Engineer: Our target is the flagellar protein FliS from Pseudolabrys, or possibly one domain of it: MAQQATHSMVASIYRTTAATTSPLAGVVMLYDRVIQELSRTVAALEHKRLDQAFGHLEAATTILRGLCHNLNFDKGGAVAEHMRDTYVRLILSALHSLGKPDAIARFNKLIVAVTDLRDAWADVRVQQAKATAERG

The starting minibinder is: MKKAVKAAIEAIEFLIEPYKKSGGDDETIELFEEILDILKDFIKGDITRKSLKKLVKKLKKRLKNHKGGNPPLLRIVLIQLNIFVVIED

Here is the predicted structure of the unmutated complex.
């Protein structure tokens, strides 16, 4: 029951495609790319390359917007709404951090936050895979 | 802030009922019911934003250390709530 409810809720949160790949594998990979681009933003700031920092930041926020766009509000309901609010907060914080004197500390907090999300969704992916194997 | 907290309340309420019916861990159920009470108190104005931030951080740490099964969607909702109250615009 809990595994079946979790599997149904996962399908409800993100739009699925007719493709054979699991949508959660894609979501985890996108979180990994956000973490990578934010880490590159920090590295660019450490080397005082503000132009490179902005480029990496823009790539990170573009990925977050894509994650937000793929939310299924009809199926995900309140969970999808909460996810949207979270993505908006992350995007705004990232964009506002670049000009701050503590920018690197702020980006490191964002990296931790996205890593927490990534790890949690990776666990959902494992549970989804386990539920599918039990059915088939 | 209040809109995001209301969304979190609704998300937790939506997820906790199937978890209870499936024989979910009692300690985990109590933890999320405690979280709901705190969020509802915040909506009523009974606790401040600073207090909410501290309490959510504490409860997230308790869930991470919890040895019973972790329902990942409920955990995700709590992580997202923590991001919203801790991460500055």

How does it sit?

Analyst: All structures and binding effects here come from computation, not measurement. The binder's fourth helix lies along a helical target face that includes His82, Thr86, Leu117, Ala120 and Trp121. Its first helix touches the target's Met9 and Val79, and its tail reaches the target's Arg89 and Arg106. This design is our first template, the running best against which variants are compared.

Engineer: Does Ile76Val + Ile79Arg weaken or strengthen binding?

Analyst: It weakens predicted binding greatly, so the template stays. In the fourth helix, Val76 keeps isoleucine's contacts with the target's Ala120 and Trp121. Arg79 hydrogen-bonds to the backbone of target Asp116 but loses Leu117. A charged side chain may suit that hydrophobic spot poorly, though neither swap is isolated.

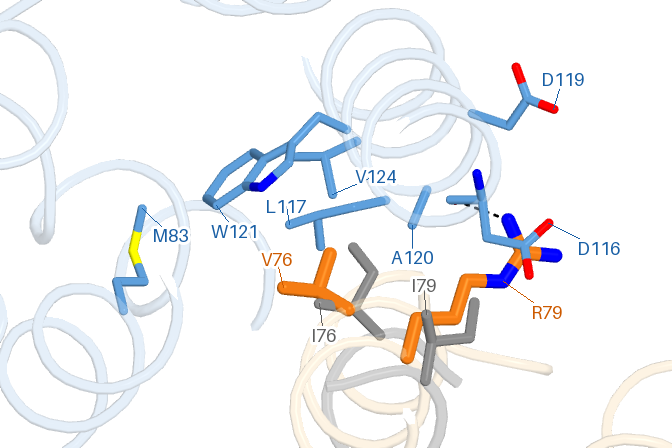
Ile76Val and Ile79Arg near target Asp116, Leu117, Ala120 and Trp121, with old side chains gray, new ones orange and target residues blue. In every panel, a dashed line is a polar contact in that particular model; the text follows the consensus of the predictions, so the two can differ.

Engineer: Is binding lost with Leu15Val + Glu88Phe?

Analyst: Yes, predicted binding declines. In the first helix, the shorter Val15 still touches target Met9 but no longer Val79. In the tail, Phe88 rests against the target's Arg89, Ser93 and Leu110, giving up glutamate's salt bridge to Arg106. Either loss could matter, and neither swap is kept.

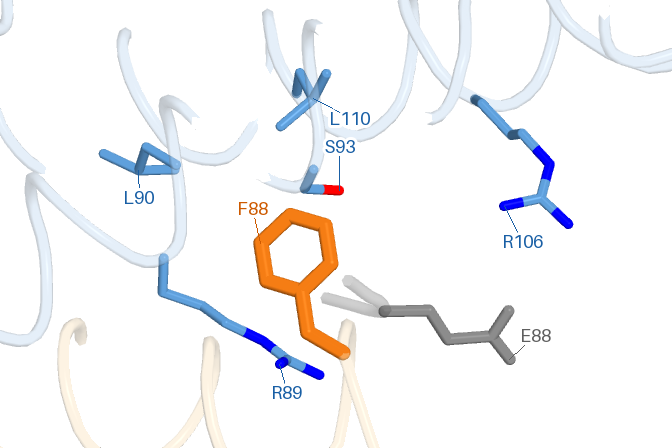
Glu88Phe with target Arg89, Ser93, Arg106 and Leu110.

Engineer: If we make Ala4Ser + Gln80Ala, do we lose affinity?

Analyst: No, we gain predicted affinity, and this becomes the template. Ser4, in the first helix, adds a hydrogen bond to target Asp85. In the fourth helix, Ala80 keeps the target's His82 and Thr86 while releasing Met83 and Leu117. Removing a polar amide from beside those greasy residues may help, but the credit belongs to the pair.

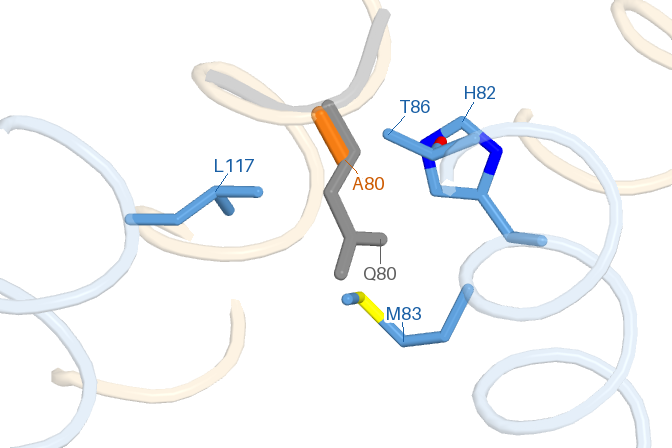
Gln80Ala with target His82, Met83, Thr86 and Leu117.

Engineer: Does the Pro72Leu + Glu88Gln variant represent an improvement?

Analyst: No, a large predicted regression, with no reliable placement on the target. In the template, Pro72 meets the target's His7 and Val124, and Glu88 makes a backbone hydrogen bond with Ser93. Proline's rigid ring may shape this end of the fourth helix, but there are no trustworthy new contacts to check.

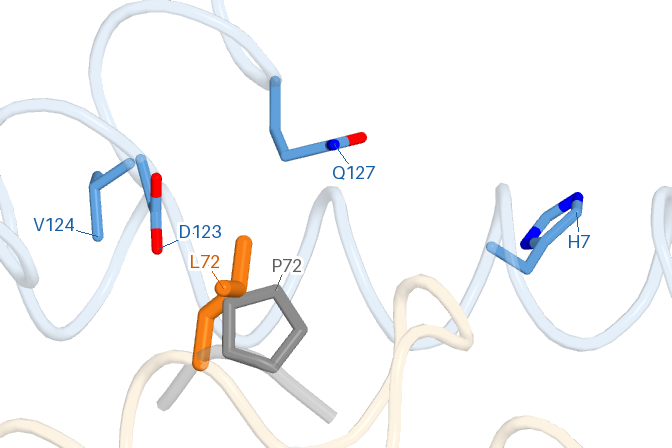
Pro72Leu with target His7, Asp123, Val124 and Gln127.

Engineer: Does Ile79Trp + Ala80Asn make this binder stickier?

Analyst: No, it is predicted to be far less sticky, and its position becomes uncertain. Ile79 was against the target's Asp116 and Leu117, and Ala80 against His82 and Thr86. Enlarging both neighbours plausibly crowds the interface.

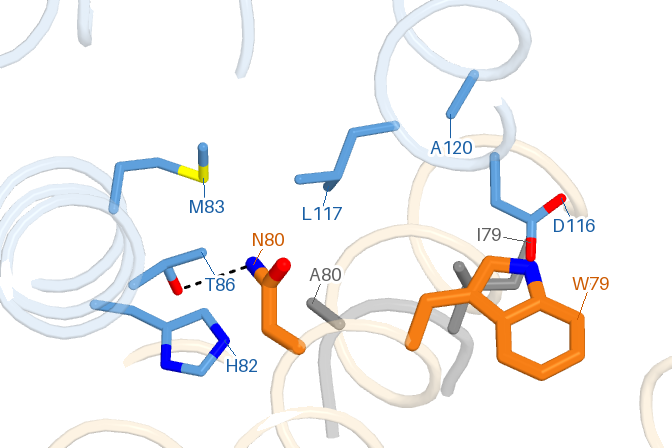
Ile79Trp and Ala80Asn with target His82, Thr86, Asp116 and Leu117.

Engineer: Does Leu73Asn + Arg75Lys strengthen or weaken binding?

Analyst: Neither; predicted binding is steady, so the template stands. Both sit in the fourth helix. Position 73 trades hydrophobic contact with the target's Val10, Ile13 and Trp121 for hydrogen bonding to Ser12 and contact with Thr16, perhaps an even exchange. Lys75 loses target Ala120 but preserves the salt bridge to Asp123.

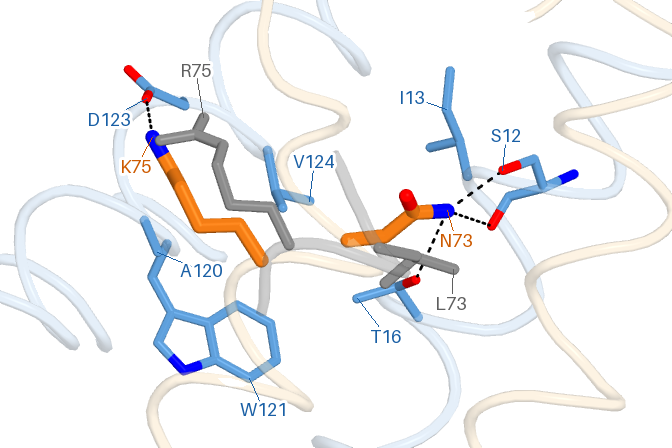
Leu73Asn and Arg75Lys with target Ser12, Ile13, Trp121 and Asp123.

Engineer: Do we lose binding with Phe84Lys + Glu88His?

Analyst: No, it's preserved in the prediction, though without a gain to carry forward. Phe84, in the fourth helix, lay against the target's Asp85 and Arg89. Lysine forms a salt bridge with Asp85 and hydrogen-bonds to His82, which may make up for the ring. His88 retains the backbone bond with target Ser93.

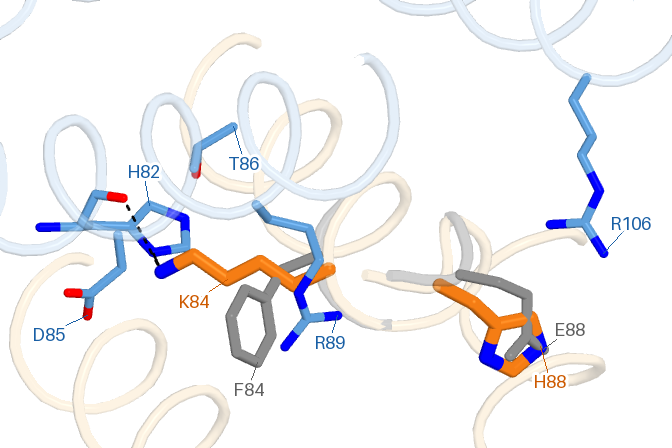
Phe84Lys and Glu88His with target His82, Asp85, Arg89 and Arg106.

Engineer: If we make Asn70Asp + Ile76Val, does affinity fall?

Analyst: No, predicted affinity rises, giving a new template. Loop position 70 has no lasting target contact before or after. Val76 stays on the target's Ala120 and Trp121 and lets go of Val124. These contacts don't explain the gain, but they suggest valine is tolerated here and Arg79 was the earlier problem.

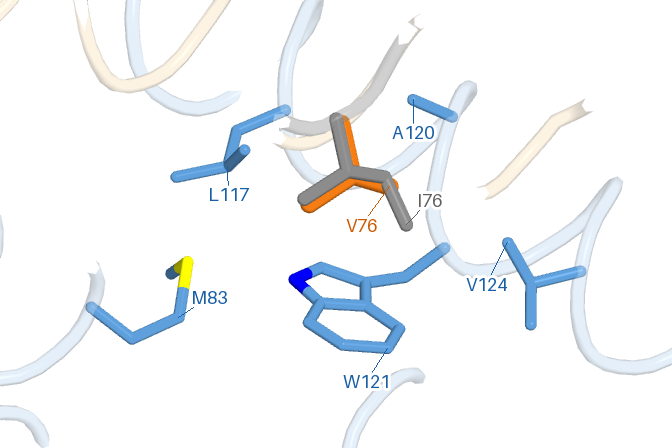
Ile76Val with target Ala120, Trp121 and Val124.

Engineer: Is Ile12Thr + Ile87Leu an improvement?

Analyst: No, a large regression in predicted binding. Position 12, in the first helix, makes no consistent target contact either way. In the tail, Leu87 keeps the backbone bond with target Arg89, but its packing moves from that residue to Lys109 and Leu110. Side-chain shape may matter there, or polar threonine may unsettle the binder's own fold.

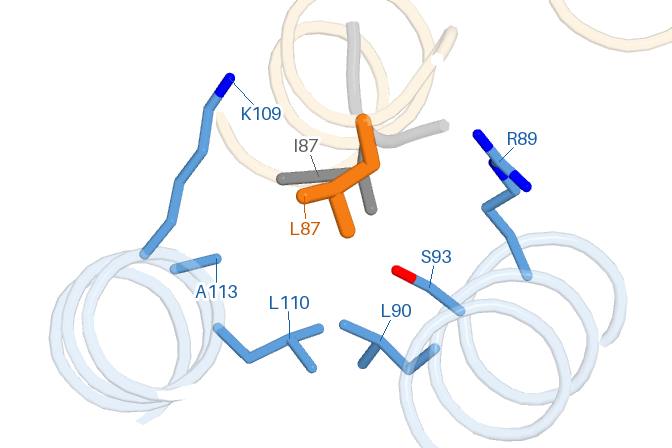
Ile87Leu with target Arg89, Lys109 and Leu110.

Engineer: Does Tyr19His + Ile79Val make it stickier?

Analyst: No, less sticky by prediction. Neither residue at first-helix position 19 holds a regular target contact here. Val79 touches the target's Asp116 and Leu117 as isoleucine did, but with one carbon fewer it may fill the space less well.

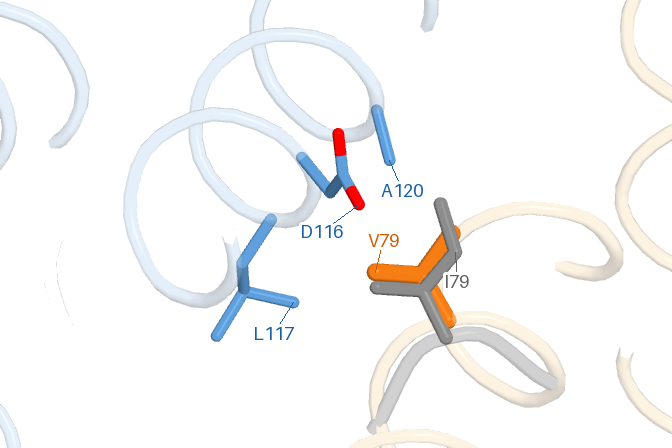
Ile79Val with target Asp116, Leu117 and Ala120.

Engineer: Does Ile79Val + Glu88Asp weaken or strengthen binding?

Analyst: It weakens predicted binding. Val79 again keeps its target neighbours, and Asp88 keeps the backbone bond with target Ser93. The shared swap casts suspicion on valine, although it never appears alone.

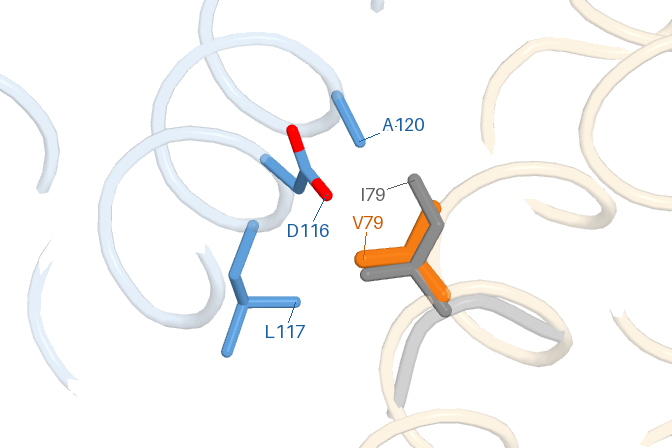
Ile79Val beside target Asp116 and Leu117.

Engineer: Is binding lost with Phe32His + Val86Glu?

Analyst: No, binding is predicted to improve, and this becomes the template. Position 32, in the second helix, stays off the interface. So did Val86 in the fourth helix, whereas Glu86 just grazes target Lys109. Opposite charges might help, but so faint a contact explains little. Meanwhile the first helix gains contact with the target's Gly76, Gly77 and His82, and the binder's Ser4 loses target Asp85.

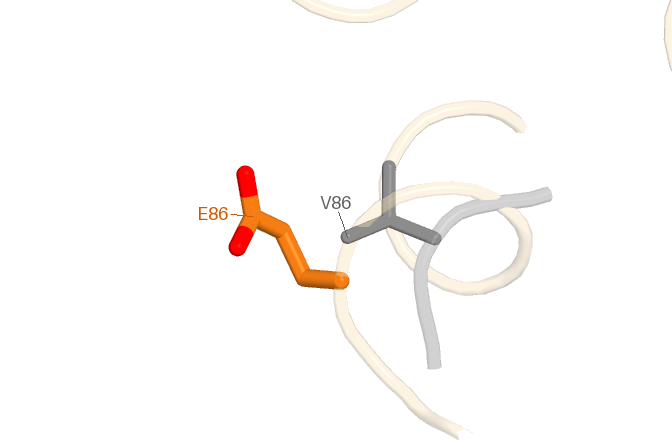
Val86Glu, with no target residue close enough to be drawn.

Engineer: If we make Ile79Val + Leu81Ser, do we lose affinity?

Analyst: Yes, predicted affinity falls steeply. Val79 remains on the target's Asp116 and Leu117. In the same helix, Leu81 only brushed target His82, and Ser81 hydrogen-bonds to it. That bond doesn't rescue the variant; removing leucine may cost packing within the binder, on top of any penalty from valine.

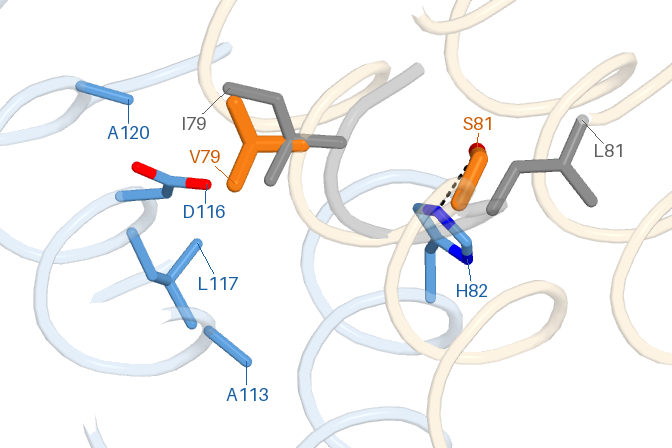
Ile79Val and Leu81Ser with target His82, Asp116 and Leu117.

Engineer: Does Pro18Asn + Phe84Arg represent an improvement?

Analyst: No; predicted binding is neither better nor worse, and the template is unchanged. Asn18, in the first helix, touches target Met9 as proline did. Arg84 gains a salt bridge to target Asp85 but loses Thr86 and sits near the like-charged Arg89. Those effects may cancel.

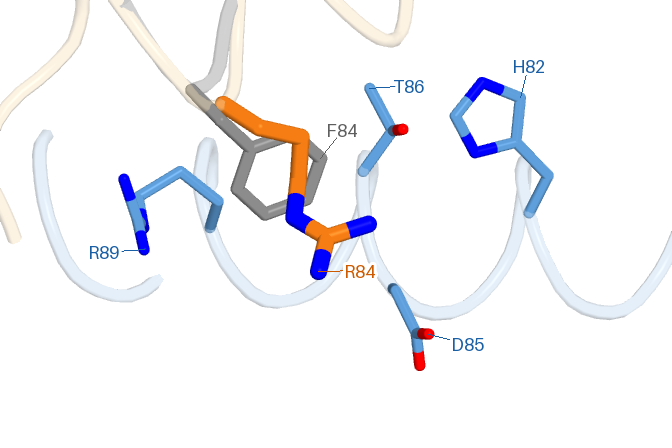
Phe84Arg with target Asp85, Thr86 and Arg89.

Engineer: Does Ser22Asn + Ile87Tyr make the binder stickier?

Analyst: No, it is modelled as much less sticky. Asn22, in the first helix, skims the target's His7 and Ser8, where serine had no stable contact. Tyr87 reaches target Ser93 and hydrogen-bonds to the Leu110 backbone, but loses isoleucine's contacts with Lys109 and Ala113 and its backbone bond with Arg89. The ring may be too bulky for this spot.

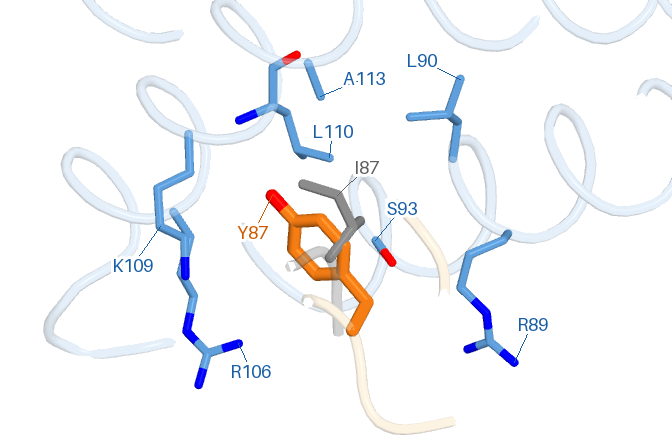
Ile87Tyr with target Arg89, Ser93, Lys109, Leu110 and Ala113.

Engineer: Does Tyr19Val + Arg75Glu weaken or strengthen binding?

Analyst: It weakens predicted binding sharply, and the binder shifts position. In this template Tyr19 rests on target Thr6, while valine scarcely reaches Val10. Glu75 replaces the salt bridge to target Asp123 with a like-charge encounter. Repulsion is a likely contributor, since the variant with positive lysine held steady.

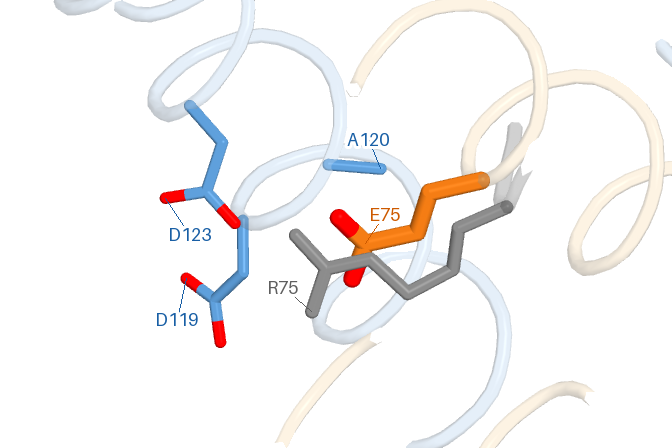
Arg75Glu with target Asp119, Ala120 and Asp123.

Engineer: Which design comes out best overall?

Analyst: The template carrying Ala4Ser + Phe32His + Asn70Asp + Ile76Val + Gln80Ala + Val86Glu. It has a confidently modelled interface and is predicted to bind far better than the start: MKKSVKAAIEAIEFLIEPYKKSGGDDETIELHEEILDILKDFIKGDITRKSLKKLVKKLKKRLKNHKGGDPPLLRVVLIALNIFVEIED

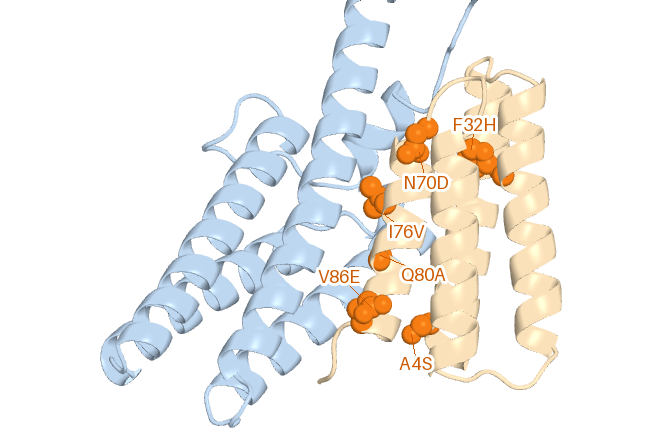
The whole final complex, with the target pale blue, the binder pale orange and side chains that differ from the start as orange spheres.

Engineer: So what does this target want from a binder?

Analyst: The swaps came in pairs, so lessons about single positions are inferences. The predictions favor a fourth helix with closely fitted hydrophobic side chains: Val76 on the target's Ala120 and Trp121, Ile79 and Ile83 on Leu117, and a small Ala80 against His82 and Thr86. They favor Pro72 near target Val124, a positive residue at 75 facing Asp123, and isoleucine at 87 among Arg89, Leu110 and Ala113.

In the first helix, the binder's Phe14 and Leu15 add hydrophobic cover over target Val79, and in the tail Glu88 pairs with target Arg106. Binder positions 73 and 84 appear more forgiving, accepting polar side chains that find partners.

The predictions argue against a negative charge at binder position 75, enlarging 79 and 80 together, and replacing Ile79 or Ile87, even with similar residues. They also discourage trading hydrophobic bulk at 81 for a hydrogen bond.